Student: A histidine sits on a helix of our target, a bacterial SnoaL-like domain-containing protein, at a site that spans helices and loops. How does the antibody Fv meet it?

The target sequence is: MNMNADGETAVGVVREFWRLMGTNDFHAVAAVLAEDFVLDWPQSNERIRGARNFAVLNSEYPAHGPWTFAIGRLVGGEGQAVSDVSVTDGVQQARAISFFTVVHRKITRIVEFWPEPYAAPYDRSHLVERID

The starting Fv is: VH: EVQLVESGAEVKKPGSSVKVSCKASGGTSNFYFISWVRQAPGQGLEWMGRILVVYDVTRYAQKFQGRVTITADESTSTAYMELSSLRSEDTAVYYCARRDARNRSHALDYWGQGTTVTVSS VL: QSALTQPASVSGSLGQSVTISCTGTSSNIGPNHVVSWYQQHPGKAPNLMIYDSNRASGVSNRFSGSKSGNTASLTISGLQAEDEADYYCSSFTKRRGRVFGGGTKLTVL

In silico complex, binder last:
Amino acid sequence: MNMNADGETAVGVVREFWRLMGTNDFHAVAAVLAEDFVLDWPQSNERIRGARNFAVLNSEYPAHGPWTFAIGRLVGGEGQAVSDVSVTDGVQQARAISFFTVVHRKITRIVEFWPEPYAAPYDRSHLVERID
Amino acid sequence: EVQLVESGAEVKKPGSSVKVSCKASGGTSNFYFISWVRQAPGQGLEWMGRILVVYDVTRYAQKFQGRVTITADESTSTAYMELSSLRSEDTAVYYCARRDARNRSHALDYWGQGTTVTVSS
Amino acid sequence: QSALTQPASVSGSLGQSVTISCTGTSSNIGPNHVVSWYQQHPGKAPNLMIYDSNRASGVSNRFSGSKSGNTASLTISGLQAEDEADYYCSSFTKRRGRVFGGGTKLTVL
């Protein structure tokens, strides 16, 4: 963590990351990624290593149109941030919950989850209610 | 406006190789794919492979794996497709086509005029 | 044989509508596959018309695309003589890369 970077925090770097993602120019996202950057997906037990593989993978992932990213929550401070981001291609809807490590104004690691809706495992309506 | 211009027609003998070029102009981004698609006389379209130009990352259709090499020279905005060990069945029109890598639809939005390659003894 | 099945030919009269089908499997036309449609006039390169339900730039609103289950459809309303061409569907798949349908010749009567 670099405390000499006036006005910049992990939250600020992550906000720029999502702004760049929103351009869908995944090659340009390298501007905020460290050279040793990794992205971990624990749910599939996969790691993306480096900005090159990140850009290629994102350019290959099928979508019905440009991805849009809407930050619901972004919290954190010096060196760490977590974002809850709504993702859509105009047809599909998803959420990304991403944990960022930031060093010297560059993201060195993301640990990212893609939660999926699931049916309640049994009838417990006497204890819960619908959110909607 | 993006334009793709391909090299001229070629006549080749069986067993030889052909290298077709595809020069791109008019684009504002270097983040795109060039695909190669061929069409034998009276037949449909057949995808051969592609290159992500800025990273020099290729992918080949299984049918052509080992015979096709796709390359790019970013300084001249030109992609190349080389097909080796030519047979008469390789007689076709060879198209290059672009996909903007920012557009996740995988749509091929611009096409070259096509290069006729004739393989005959 | 192509991985996507199209009728070999369809026909319609001037001013009518026609629909061209493109049938695959969950591995090439499923929820996460975008189907694109290309028009090809004789002696010319293919031209992108539709990707999913979106029209390519400059394409008439007479052309529309849809998908249900593992079948994509291209609908052309208000048929005009210049619509007579070959039409190809395509998707990009995980295992095979890009695949094309066998093509459909549209005749305008």

Tutor: That histidine, H27, lies against the first two heavy-chain binding loops, while the light chain reaches another histidine, H64. Target residues have no prefix, and H: and L: mark the binder's heavy and light chains, each numbered sequentially. The structures here are computed, so every effect on binding is a prediction rather than a measurement. Each design is compared with the reference, the best so far.

Student: In CDR-H2, H:Y55 hydrogen-bonds to H27 and rests against H27, R52 and A55. What does H:Y55K do?

Tutor: It is predicted to be severely damaging. No reliable binding pose emerges, so there are no new contacts to read. Lysine lacks the ring and would bring a positive charge near R52, either of which could matter.

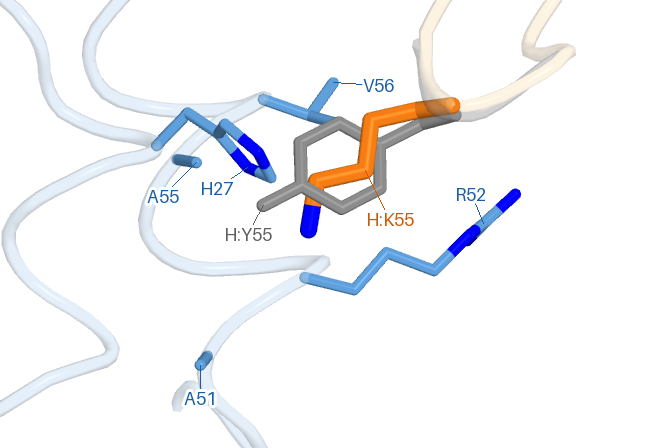
H:Y55K is overlaid on the reference pose near H27, R52 and A55, with the old side chain gray, the new one orange and target residues blue. In every panel, a dashed line is a polar contact in that particular model; the text goes by what most predictions agree on, which may be fewer bonds.

Student: H:V54 touches H27, and L:V34 in CDR-L1 touches H64. What about H:V54A together with L:V34W?

Tutor: Predicted binding is greatly reduced, and the Fv cannot be placed with confidence. Alanine may leave a gap, or tryptophan may crowd the H64 loop, but this design cannot separate the two.

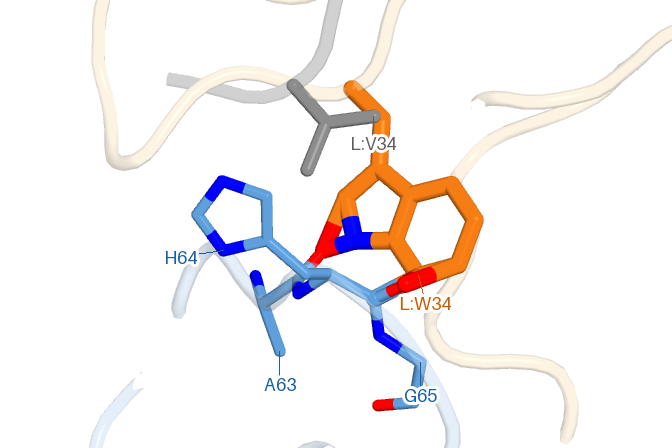
L:V34W is shown beside A63, H64 and G65.

Student: H:F31 in CDR-H1 lies against D25, F26, H27, A55 and S59. Suppose H:F31Y adds a hydroxyl?

Tutor: That is predicted to be tolerated, with no clear gain. Tyrosine keeps D25, F26 and H27, and exchanges packing on A55 and S59 for a hydrogen bond to the A55 backbone. The trade seems even, and phenylalanine stays.

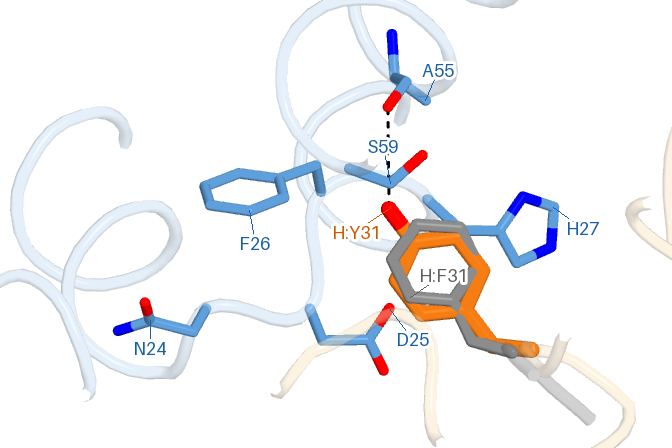
H:F31Y is shown with D25, F26, H27 and A55.

Student: And H:F31L, which removes the ring from that same patch?

Tutor: Predicted binding is essentially unchanged. Leucine only grazes N24, D25, F26 and S59. Elsewhere, H:V54 loses H27, H:F33 gains E60, and H:R104 swaps Y61 for P66. The ring's packing appears dispensable, though the reference remains the start.

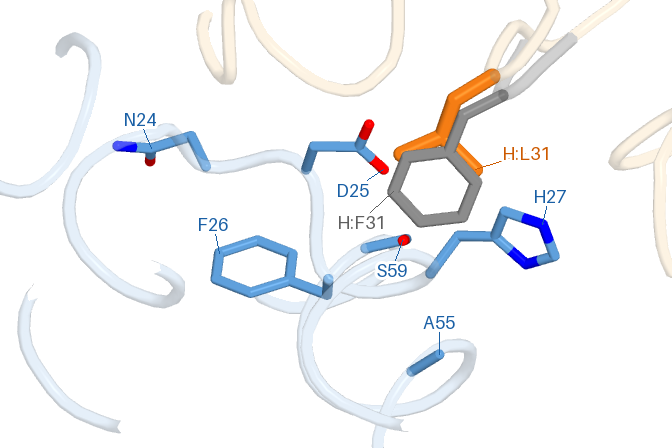
H:F31L is shown among N24, D25, F26 and S59.

Student: How does H:Y55I fare, putting a branched hydrocarbon where tyrosine meets H27, R52 and A55?

Tutor: Predicted binding is sharply reduced, with no trustworthy pose. Isoleucine is uncharged, so repulsion cannot explain both replacements. Losing the tyrosine's flat ring, its hydrogen bond or both is the likelier cause.

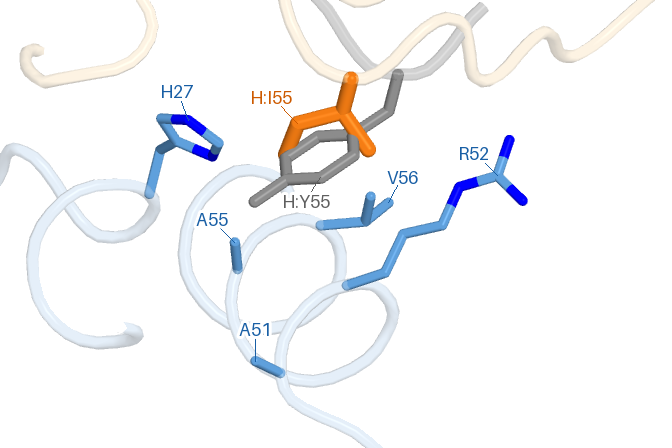
H:Y55I is shown near H27, R52 and A55.

Student: H:V57, also in CDR-H2, contacts V56 on the target helix. What happens with H:V57D?

Tutor: It is predicted to be strongly advantageous, and this design becomes the reference. Aspartate keeps the V56 contact and also meets R52, forming a salt bridge. H:F33 picks up E60, while H:F31 lets go of S59. The benefit probably comes from pairing with the arginine's charge while preserving the existing packing.

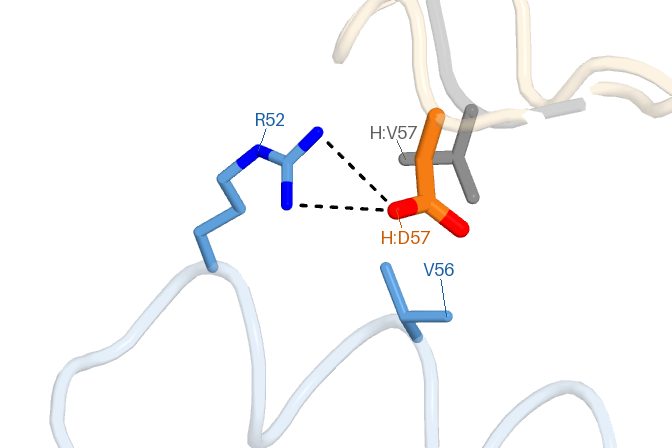
H:V57D is shown with R52 and V56.

Student: In CDR-H3, H:R102 touches N24 and D25. H:R104 hydrogen-bonds to N24, shares a backbone hydrogen bond with A63, and contacts F26, S59, Y61, P62, A63 and W67. What about H:R102K with H:R104K?

Tutor: The pair is predicted to be damaging. H:K102 keeps its neighbors. H:K104 loses N24, Y61 and P62 but bonds to the backbones of N58 and S59, and L:N32 gains Q92. Charge is conserved, so arginine's shape or bonding pattern probably matters at one position or both.

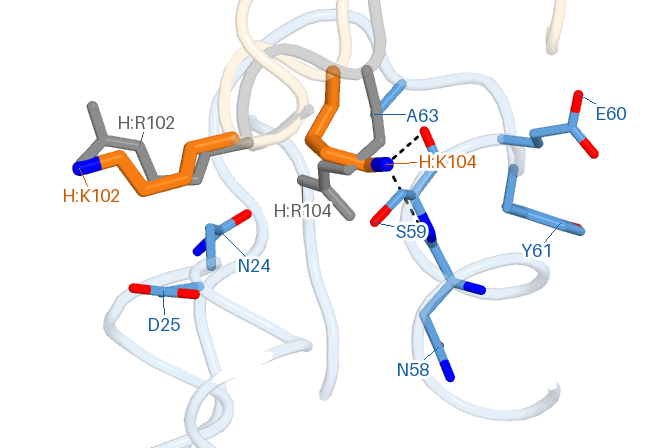
H:R102K and H:R104K are shown with N24, D25, N58, S59 and A63.

Student: L:F92 in CDR-L3 only brushes E60 and P62. What does L:F92K do there?

Tutor: Predicted binding is reduced. Lysine bonds to the E60 backbone without making a salt bridge. H:R104 gains contacts at S59, G65 and P66, but H:D57 loses its packing against R52. Perhaps the new bonds cannot repay that loss, or the ring helps support the binder's loops.

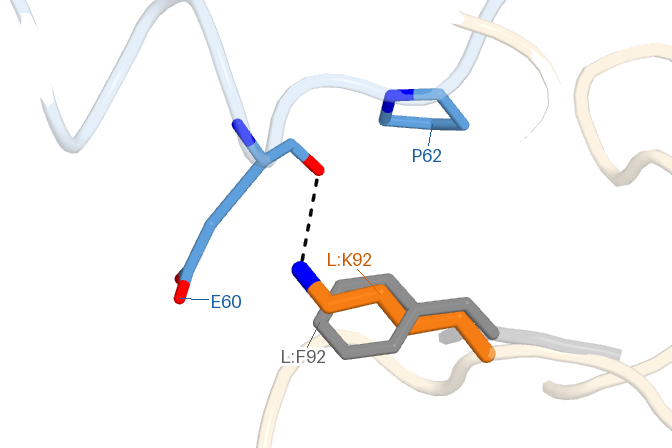
L:F92K is shown beside E60 and P62.

Student: H:R50 in CDR-H2 forms a salt bridge with E60. And if it becomes histidine, H:R50H?

Tutor: The mutation is predicted to be damaging. The shorter, mostly neutral histidine hardly reaches E60, which now lies close to the like-charged H:D57. H:F33 also loses E60, and H:R104 loses S59. Arginine probably both holds the glutamate and offsets the neighboring negative charge.

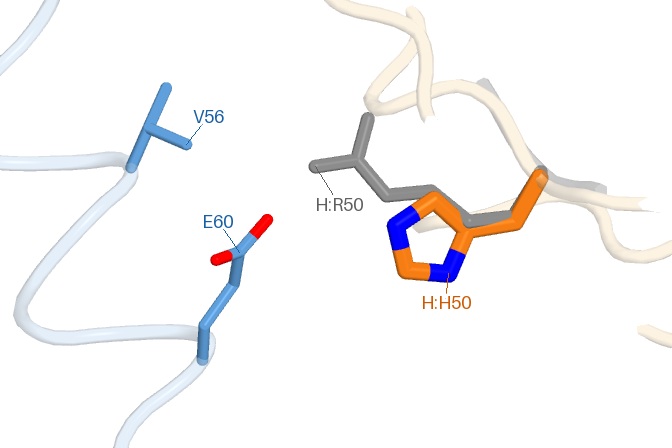
H:R50H is shown with V56 and E60.

Student: H:R104 stretches from N24 and F26 to the loop around A63, while L:H33 in CDR-L1 just skims H64. How do H:R104Y and L:H33G do together?

Tutor: Predicted binding is improved, and both mutations enter the reference. Tyrosine lies along A63, H64, G65 and P66, and the glycine makes no lasting contact. The H:D56 backbone gains a hydrogen bond to R52, while H:H106 loses P62 and its bond to the E60 backbone. A flat ring may suit this target loop, or glycine may relax CDR-L1, but neither can be credited alone.

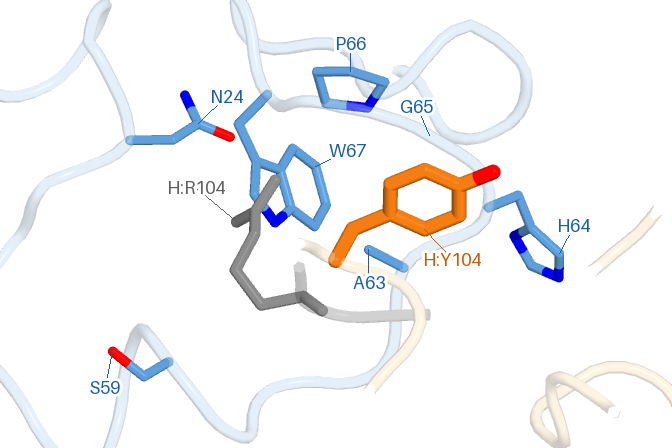
H:R104Y is shown alongside A63, H64, G65 and P66.

Student: What if H:Y55Q and H:Y104S put polar side chains in place of the tyrosines at H27 and along A63 to P66?

Tutor: That is predicted to be highly damaging, and the complex has no dependable arrangement. The result fits the other H:Y55 replacements, but the share due to H:Y104S is unknown.

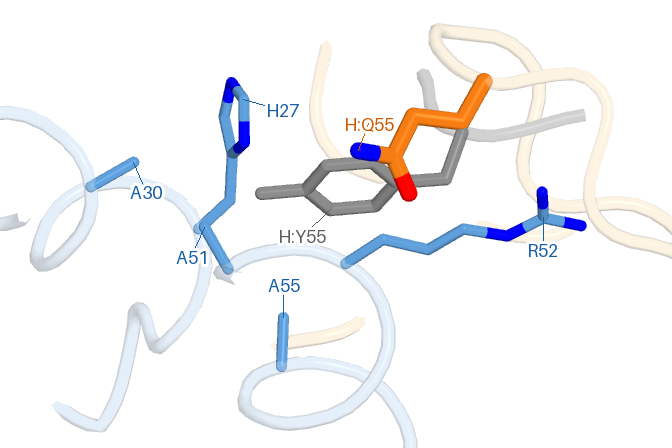
H:Y55Q is overlaid on the reference pose near H27, R52 and A55.

Student: H:F31 now contacts D25, F26, H27 and A55. What about a charge there, H:F31R?

Tutor: Predicted binding is about unchanged, so the reference stands. Arginine makes a salt bridge with D25 and keeps H27, but gives up F26 and A55. The H:D57 packing on R52 and the L:P31 bond to H64 also disappear, plausibly cancelling the gain.

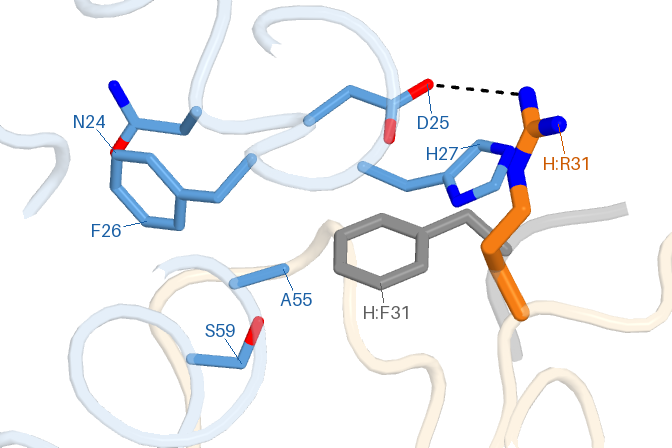
H:F31R is shown with D25, F26, H27 and A55.

Student: H:V54 leans on H27. What does the larger side chain of H:V54Y do?

Tutor: It is predicted to be tolerated, without displacing the reference. Tyrosine still contacts only H27. H:H106 regains P62 and L:Y51 bonds to the A63 backbone, while H:F31 loses D25 and F26, and H:Y104 loses A63. The bulk seems merely to redistribute contacts.

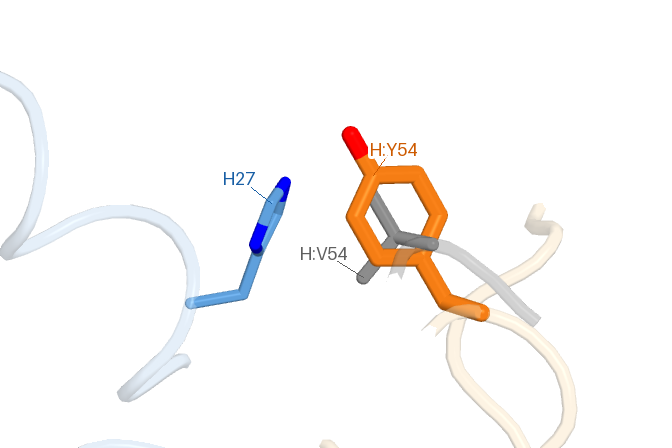
H:V54Y is shown next to H27.

Student: H:A101 in CDR-H3 lightly touches N24 and S59, and H:Y55 still bonds to H27. How does H:Y55S with H:A101T fare?

Tutor: Predicted binding is reduced by a wide margin, leaving no credible pose. Loss of the tyrosine is the likeliest cause, given the other changes there, although the threonine could contribute.

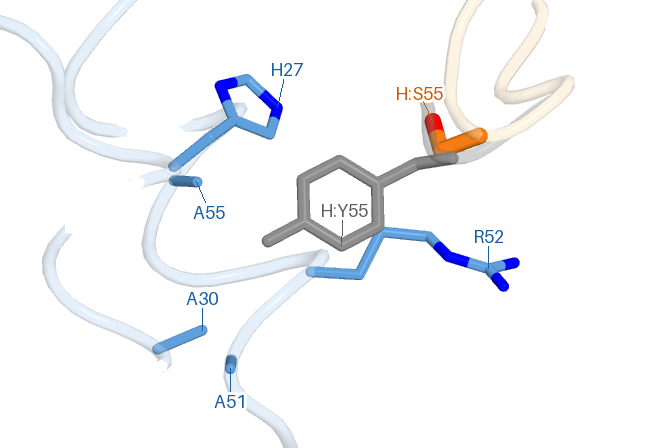
H:Y55S is shown near H27, R52 and A55.

Student: H:R102 rests against N24 and D25. What follows from H:R102H?

Tutor: It is predicted to be damaging. Histidine keeps D25 but loses N24, while L:V34 gains P62. A long, positive side chain may suit this polar, acidic edge better. Lysine keeps both contacts, but its effect is mixed with that of H:R104K.

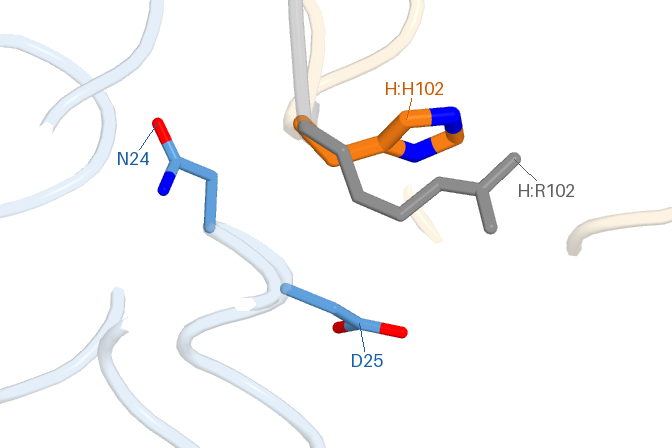
H:R102H is shown with N24 and D25.

Student: L:K94 in CDR-L3 has no consistent contact with the target. What does L:K94L change?

Tutor: Predicted binding is improved, making this design the reference. Leucine settles against E60, Y61 and P62. It probably helps by covering nonpolar surface on the tyrosine, the proline and the stem of the glutamate, which lysine leaves unused.

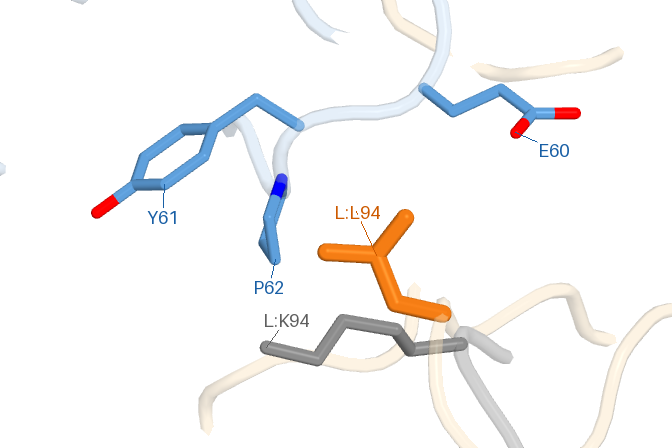
L:K94L is shown beside E60, Y61 and P62.

Student: L:P31 in CDR-L1 hydrogen-bonds to H64 through its backbone. What about L:P31L?

Tutor: The mutation is predicted to be tolerated, with no advantage, so proline stays. Leucine makes the same backbone bond, which suggests that this contact depends little on the side chain.

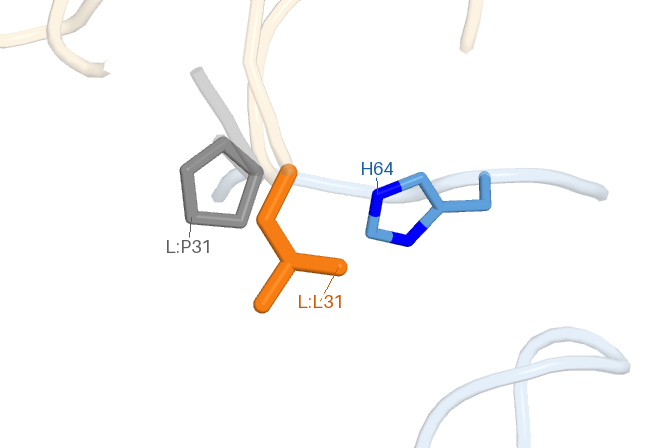
L:P31L is shown next to H64.

Student: Which design is best overall?

Tutor: The one carrying H:V57D, H:R104Y, L:H33G and L:K94L. Its predicted binding is greatly improved over the start, and its interface is modeled with confidence.

Its sequence is: VH: EVQLVESGAEVKKPGSSVKVSCKASGGTSNFYFISWVRQAPGQGLEWMGRILVVYDDTRYAQKFQGRVTITADESTSTAYMELSSLRSEDTAVYYCARRDARNYSHALDYWGQGTTVTVSS VL: QSALTQPASVSGSLGQSVTISCTGTSSNIGPNGVVSWYQQHPGKAPNLMIYDSNRASGVSNRFSGSKSGNTASLTISGLQAEDEADYYCSSFTLRRGRVFGGGTKLTVL

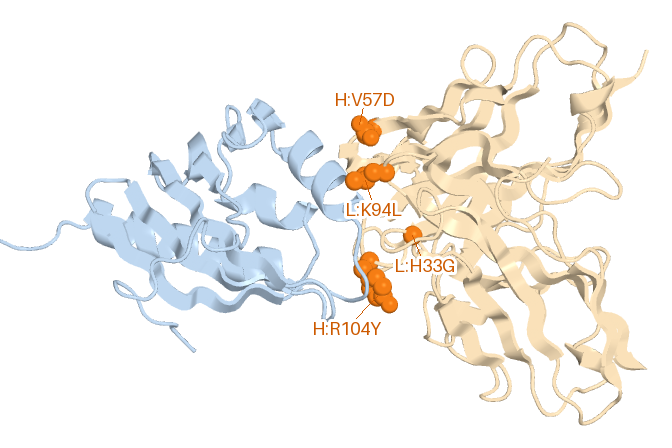
The whole final complex is shown with the target pale blue, the binder pale orange and side chains that differ from the start as orange spheres.

Student: So what does this target want from a binder?

Tutor: The predictions favor keeping H:Y55 against H27, R52 and A55, since every design that replaces it loses a reliable pose. They favor matched charges along the helix, with acidic H:D57 facing R52 and basic H:R50 facing E60. At the target's loops, they favor the long H:R102 beside N24 and D25, nonpolar L:L94 against Y61 and P62, and aromatic H:Y104 along A63 to P66, at least when paired with L:G33.

There is latitude at H:F31 and L:P31, and room for tyrosine at H:V54. The predictions argue against histidine at H:R50 or H:R102, lysine at L:F92, the paired lysines in CDR-H3, and H:V54A combined with L:V34W. On the whole, they favor adding a contact where the mutated position gives up little to make it.